Student: How does a small helical binder grip a site where aromatic rings lie among charged side chains and exposed backbone?

Tutor: It has to cover the rings without stranding polar groups, which need new partners once water is displaced. That is the problem posed by our target, a DUF6194 domain-containing protein from Haloferacales. Every structure and binding effect here is a computed estimate, not a measurement.

Student: The target sequence is: MNADRLLTTTLDKYDNVVMTSAWGEQGLFYNPDNKLARGTYFLTVKDYDSGTDSASELDRDGIYRVNFEIRPETYRSLFGEQPPRPAAGELCETGHDYDLLDSLLPHPTYAWASWVCVLRPSEATVDSLSALVDEAYELAQERFEGQFVV

The starting minibinder, our first working design, is: MDKKEIIKEIKKLFEEEGEEEAIKKLEELVEKHIKDEEFKKDIKEFLELFKNNGFSPPVEYAFEDIMKKYKV

Predicted starting complex, target first:
Amino acid sequence: MNADRLLTTTLDKYDNVVMTSAWGEQGLFYNPDNKLARGTYFLTVKDYDSGTDSASELDRDGIYRVNFEIRPETYRSLFGEQPPRPAAGELCETGHDYDLLDSLLPHPTYAWASWVCVLRPSEATVDSLSALVDEAYELAQERFEGQFVV
Amino acid sequence: MDKKEIIKEIKKLFEEEGEEEAIKKLEELVEKHIKDEEFKKDIKEFLELFKNNGFSPPVEYAFEDIMKKYKV
């Protein structure tokens, strides 16, 4: 699937989401009424290798990675226990091949925080992930609303 | 502390501290040690992003852009 189509389809599916290109990624933020400067991210797209984030080999022509946060219990059901937080400049130790296309993977550097990813997903893979992306949106809503609770 | 030293201190906080402690120390740095208005604005924007999003790829990349801007 084309990255721009994925982003615009996802943007149209959910309420109170704004799209921005910043900090080397395109991102979807939950931000009702623009109450926060940025809101809370729930899905991002990256299409280039940088610094410590090069294990996905995104510099390959036409390759991009979709990234989003899921609940720890959902991560556990998919992949087992989350890896420990890596030392600065290192990857999460998950045993997965981070350059594999069209497959749900732990995020190379943020799996410890329950981030997952997929490289250049097919339309069928995007459809199969709809429940996880719904969960990412729900988490972003919860995080946003938590800004206003003690 | 000059801007580069402050940015390196922030990098250590982001790498070594839990989220709540990093936020607390960042707020102190902004209030007590940053005088330059442009730099203060940049760090305040980063702090708000970090408070809203926690440890996450977007927050990390926003900090990388600050490092690039100030040649750290």

How would binding shift if the binder took on N53W/S56V/E60T?

Tutor: It would probably weaken greatly. In the working design, Asn53 hydrogen-bonds to the backbone of target Gly39 and Tyr41, Ser56 rests against target Trp115, and Glu60 both packs and hydrogen-bonds with target Tyr110. The variant has no reliable pose. Tryptophan cannot copy an amide's bonding pattern and threonine lacks glutamate's charge, but no single change can be blamed.

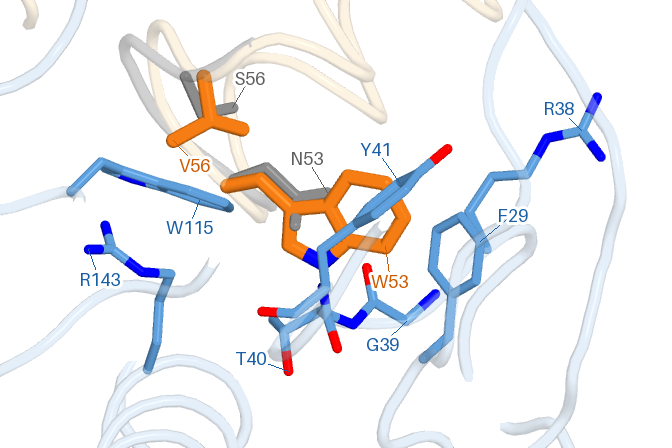
N53W and S56V are laid onto the earlier design's pose near target Gly39, Tyr41 and Trp115, with old side chains gray, new ones orange and target residues blue. Throughout, dashed lines are the polar contacts of just the one model drawn; the text follows the consensus of the predictions, so the two can differ.

Student: My claim is that the E60D variant and the working design bind about equally. True or false?

Tutor: True, as predicted. Aspartate is a carbon shorter but keeps the carboxylate, along with the hydrogen bond and packing against target Tyr110. With no clear gain, Glu60 stays.

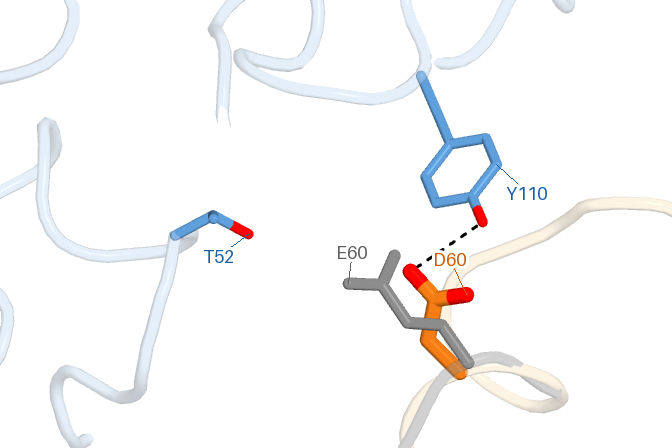
E60D is shown with target Thr52 and Tyr110.

Student: Is the E60S variant a poorer binder than the working design?

Tutor: Yes, it is predicted to be far poorer, and it cannot be placed with confidence. Serine can hydrogen-bond, but it is short and neutral. I infer that target Tyr110 needs a partner with more reach, a charge, or both.

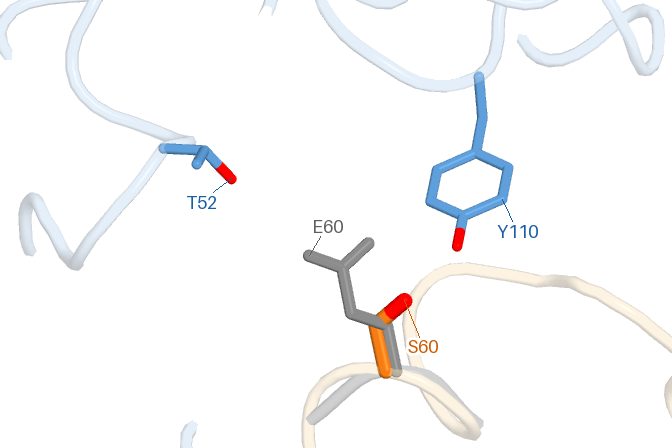
E60S is laid onto the earlier pose beside target Thr52 and Tyr110.

Student: Does A62W leave affinity intact?

Tutor: No, predicted affinity drops sharply. The methyl group of binder Ala62 lies against target Trp23. Another ring might seem a good partner, but no dependable complex emerges, perhaps because there is only room for something small.

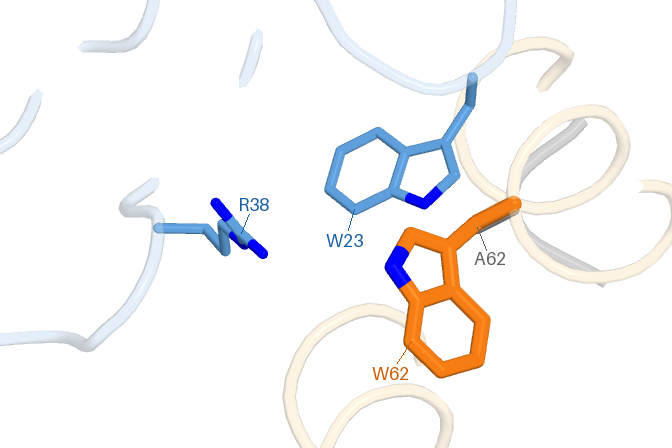
A62W is laid onto the earlier pose near target Trp23 and Arg38.

Student: True or false: E15T/N53K/D65F strengthens binding.

Tutor: False; predicted binding gets weaker. Binder Glu15 packs against target Ala88 and bonds through its backbone to target Arg85, while binder Asp65 lies against target Trp23. The variant's placement is too uncertain to trace new contacts. Lysine can donate hydrogen bonds but, unlike Asn53's amide, cannot accept them, which is one possible cause among these changes.

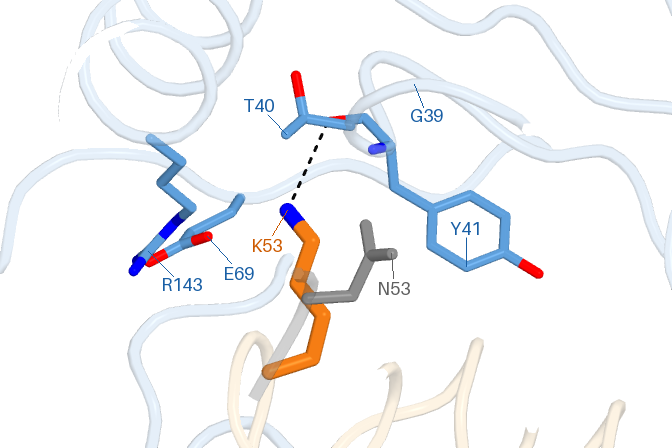
N53K is shown with target Gly39, Thr40, Tyr41 and Arg143.

Student: What is the expected outcome of E60Y/E64T?

Tutor: Binding is likely to be severely impaired, and the pose is unresolved. Binder Glu64 only grazes target Ser50, whereas Glu60 has its bond to target Tyr110 to lose. I suspect the exchange of that carboxylate for a bulky ring, though this trial cannot separate the two.

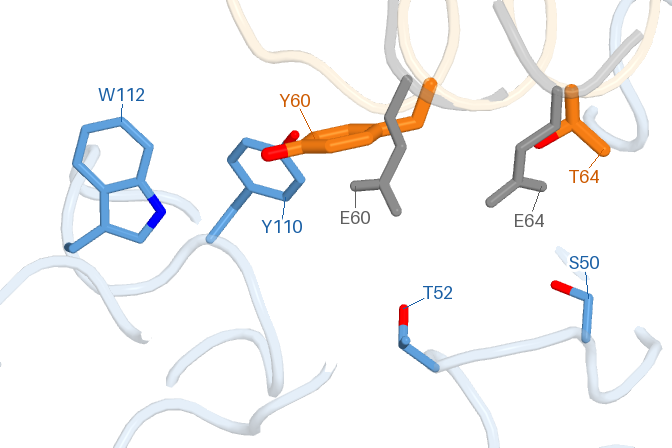
E60Y and E64T are laid onto the earlier pose near target Ser50, Tyr110 and Trp112.

Student: How would binding shift with E60I?

Tutor: It would likely weaken greatly, again with no trustworthy pose. Isoleucine offers a greasy surface but nothing to bond with the hydroxyl of target Tyr110. Of the replacements so far, only aspartate is tolerated, which points to the carboxylate.

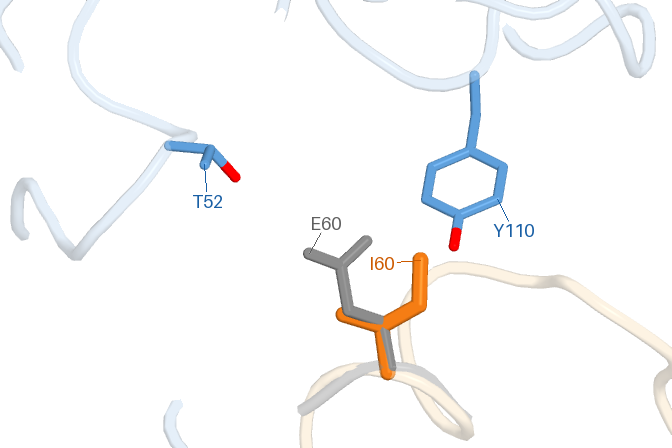
E60I is laid onto the earlier pose beside target Thr52 and Tyr110.

Student: I claim that S56I/P57M binds about as well as the working design. True or false?

Tutor: False; it is modelled as binding far worse. Binder Pro57 nestles among target His107, Tyr110 and Trp115, and Ser56 leads into it at the start of the fourth helix. Serine often caps a helix and proline suits its first turn. Larger, flexible or branched replacements may spoil both that shape and the fit, though there is no firm pose to check.

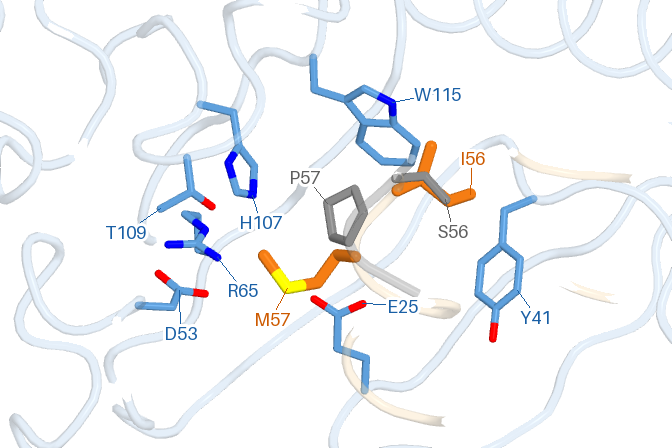
S56I and P57M are laid onto the earlier pose near target Tyr41, His107 and Trp115.

Student: Is N52S/F55L/P57I a poorer binder?

Tutor: Yes, far poorer by prediction. In the working design, Asn52 touches target Gln147, and the loop residue Phe55 lies against target Arg85 and Trp112. The variant finds no convincing arrangement. Proline's compact ring is lost again, but its share of the damage is unknown.

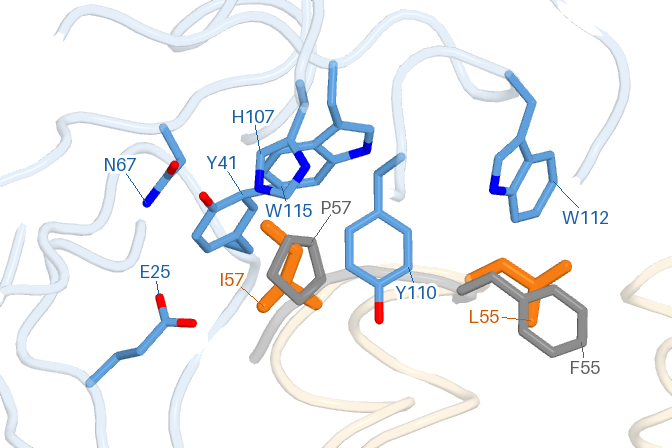
F55L and P57I are shown with target His107, Tyr110, Trp112 and Trp115.

Student: Does N52S/P57Q/D65L leave affinity intact?

Tutor: No, expected affinity drops. Binder Gln57 hydrogen-bonds to target Glu25 and Thr44 and still meets Tyr110 and Trp115, but leaves His107. Binder Ser52 makes a backbone bond to target Gln147, and Leu65 keeps the contact with target Trp23. Elsewhere, binder Ser56 gains a backbone bond to target Tyr110, while binder Glu17 loses one to target Arg85. New hydrogen bonds may do little more than repay the cost of shedding water.

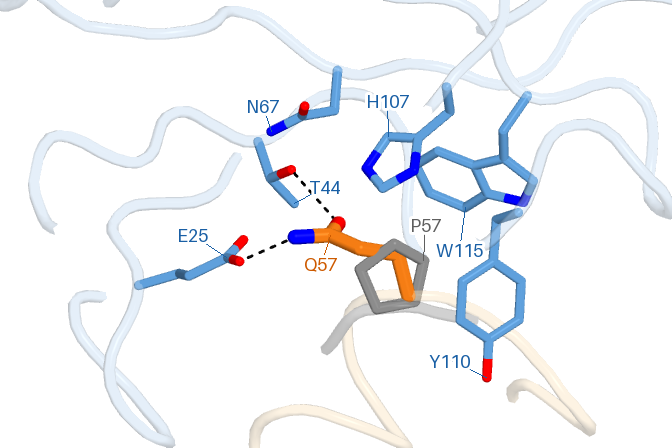
P57Q is shown with target Glu25, Thr44, His107, Tyr110 and Trp115.

Student: True or false: N53S strengthens binding.

Tutor: False; computed binding gets weaker. The binder adopts a different pose, with Ser53 merely brushing target Thr109, Tyr110 and Trp112. The bonds to the backbone of target Gly39 and Tyr41 are gone. Since this change comes alone, it suggests that asparagine's amide helps fix the binder's orientation.

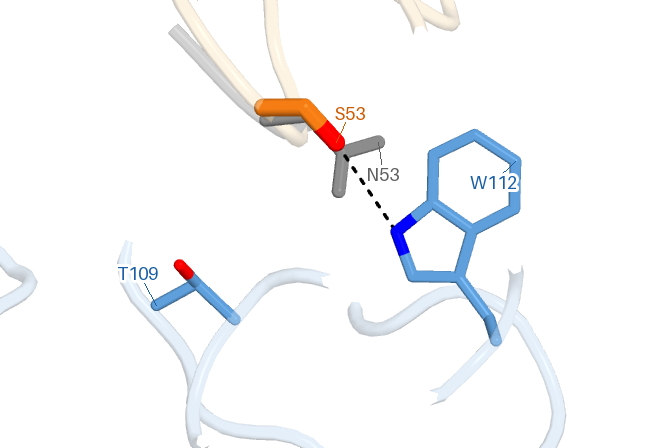
N53S is shown near target Thr109 and Trp112, with the old binder laid onto the new pose.

Student: What outcome should I expect from L49F?

Tutor: Binding is likely to be much improved. Leu49, in the binder's third helix, packs against target Trp23 and Arg38. Phenylalanine keeps both and also reaches target Phe29, so its broad ring plausibly fills space that leucine leaves open. Binder Asn52 gains a backbone bond to target Gln147, and binder Glu64 bonds to target Ser50, although the Glu17 bond and the Ser56 packing lapse. This becomes the working design.

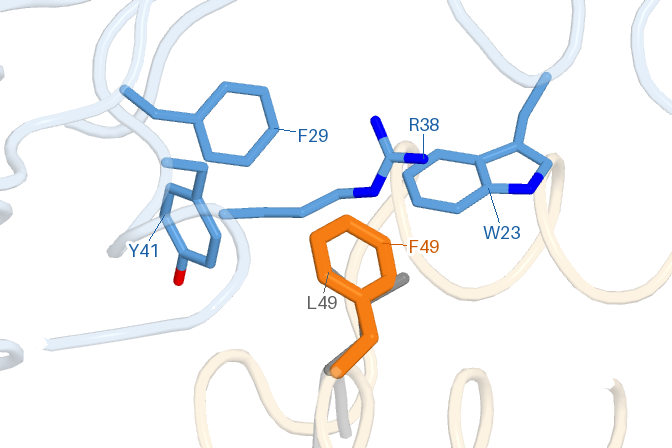
L49F is shown with target Trp23, Phe29, Arg38 and Tyr41.

Student: How would binding shift if that design took on A62K?

Tutor: It would probably weaken greatly. In place of alanine's contact with target Trp23, lysine brings a positive charge close to target Arg38. Binder Glu45 forms a salt bridge with that arginine, but binder Asn52 loses its bonds to target Gln147. Repulsion may contribute, and since neutral tryptophan also fares badly here, size probably matters too.

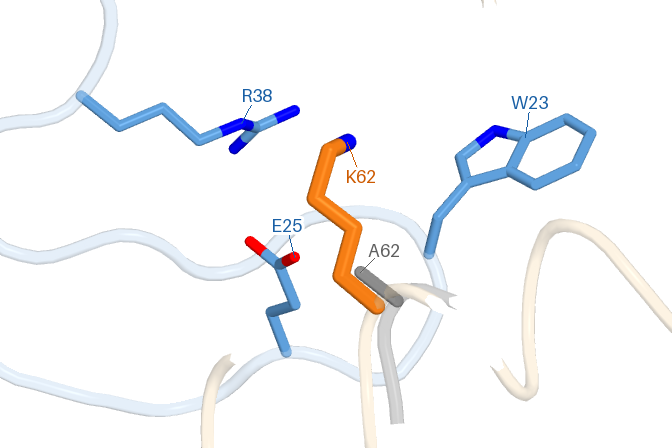
A62K is shown with target Trp23, Glu25 and Arg38.

Student: My claim is that F49V/Y61H binds about as well as the working design. True or false?

Tutor: False; the prediction is far worse binding. Binder Val49 retains only target Arg38, giving up Trp23 and Phe29. Binder Tyr61 lies against target Glu25, Lys46 and Asp53, bonding to the last, whereas His61 bonds to Glu25 and the backbone of target Ala22. Given the effect of L49F, the lost aromatic packing is the likelier cause, though neither change is isolated.

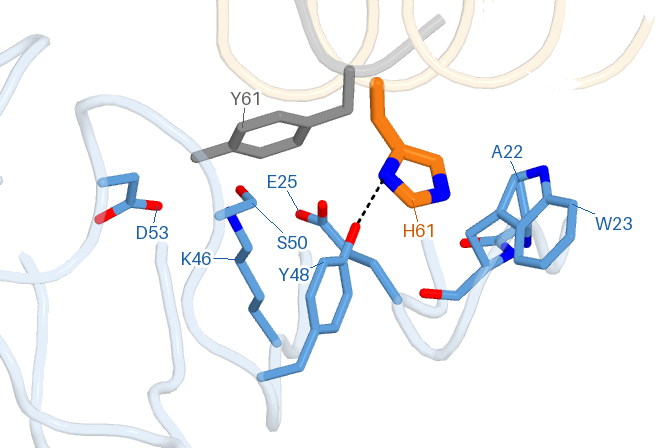
Y61H is shown with target Ala22, Glu25, Lys46 and Asp53.

Student: Is the F14L/E60D variant a poorer binder?

Tutor: No, it is predicted to be better, and it becomes the working design. Binder Leu14 keeps phenylalanine's bond to target Arg85, which comes from the backbone. Asp60 holds target Tyr110 but lacks a bond that Glu60 makes to target Thr52 in the preceding design. Binder Tyr61 gains a bond to target Lys46, and binder Glu64 loses its bond to Ser50. These contacts don't explain the gain, and E60D alone is neutral in the starting design.

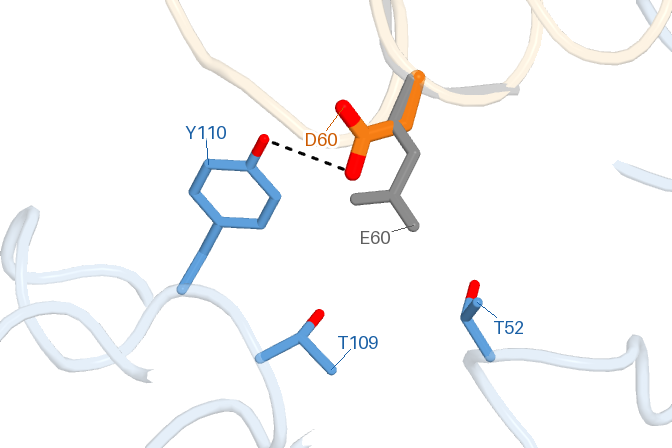
E60D is shown with target Thr52, Thr109 and Tyr110.

Student: Does V30I/F55L/Y61S leave affinity intact?

Tutor: Predicted affinity actually increases, so these changes are kept. Binder position 30 has no lasting target contact with either residue. Leu55 stays against target Trp112 but leaves Arg85. Ser61 gives up tyrosine's bonds to target Lys46 and Asp53 and bonds to target Glu25 instead. Meanwhile, binder Glu64 forms a salt bridge with Lys46, and binder Pro58 exchanges target Phe29 for Thr44. Removing the bulky ring may give Glu64 access to the lysine, but the credit cannot be divided.

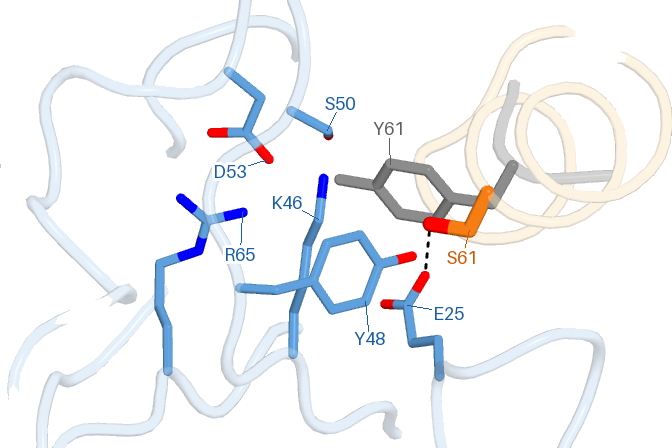
Y61S is shown with target Glu25, Lys46, Ser50 and Asp53.

Student: Which design is best overall?

Tutor: This one, carrying F14L/V30I/L49F/F55L/E60D/Y61S. It is predicted to bind far better than the start, with a confidently modelled interface. Its sequence is: MDKKEIIKEIKKLLEEEGEEEAIKKLEELIEKHIKDEEFKKDIKEFLEFFKNNGLSPPVDSAFEDIMKKYKV

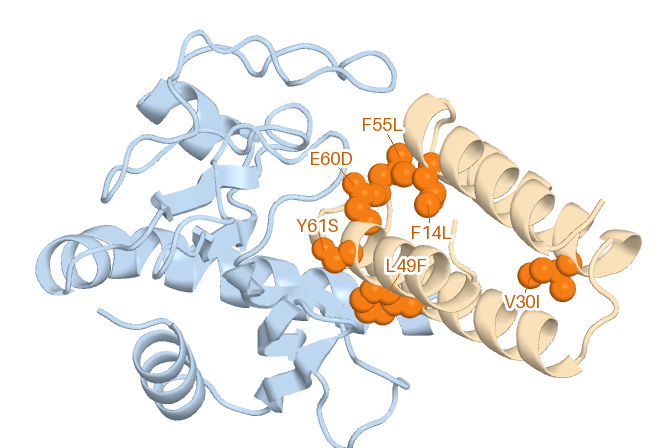
The final complex has the target in pale blue and the binder in pale orange, with side chains that differ from the start as orange spheres.

Student: So what does this target want from a binder?

Tutor: The predictions favor an aromatic ring at binder position 49 against target Phe29 and Arg38, asparagine at 53 for the backbone of target Gly39 and Tyr41, a carboxylate at 60 for target Tyr110, and a small alanine at 62 against target Trp23. Single changes support each of these.

With less direct support, they favor keeping binder Pro57 and Pro58 against target Trp115 and its neighbors, Asn52 at target Gln147, and the backbone around binder positions 14 to 17 at target Arg85. Leucine at 55 suffices for target Trp112, and serine at 61 with glutamate at 64 suits target Glu25 and Lys46.

They disfavor bulk or positive charge at 62, neutral replacements at 60, and losing the amide at 53. More tentatively, they argue against shrinking position 49 or replacing Pro57.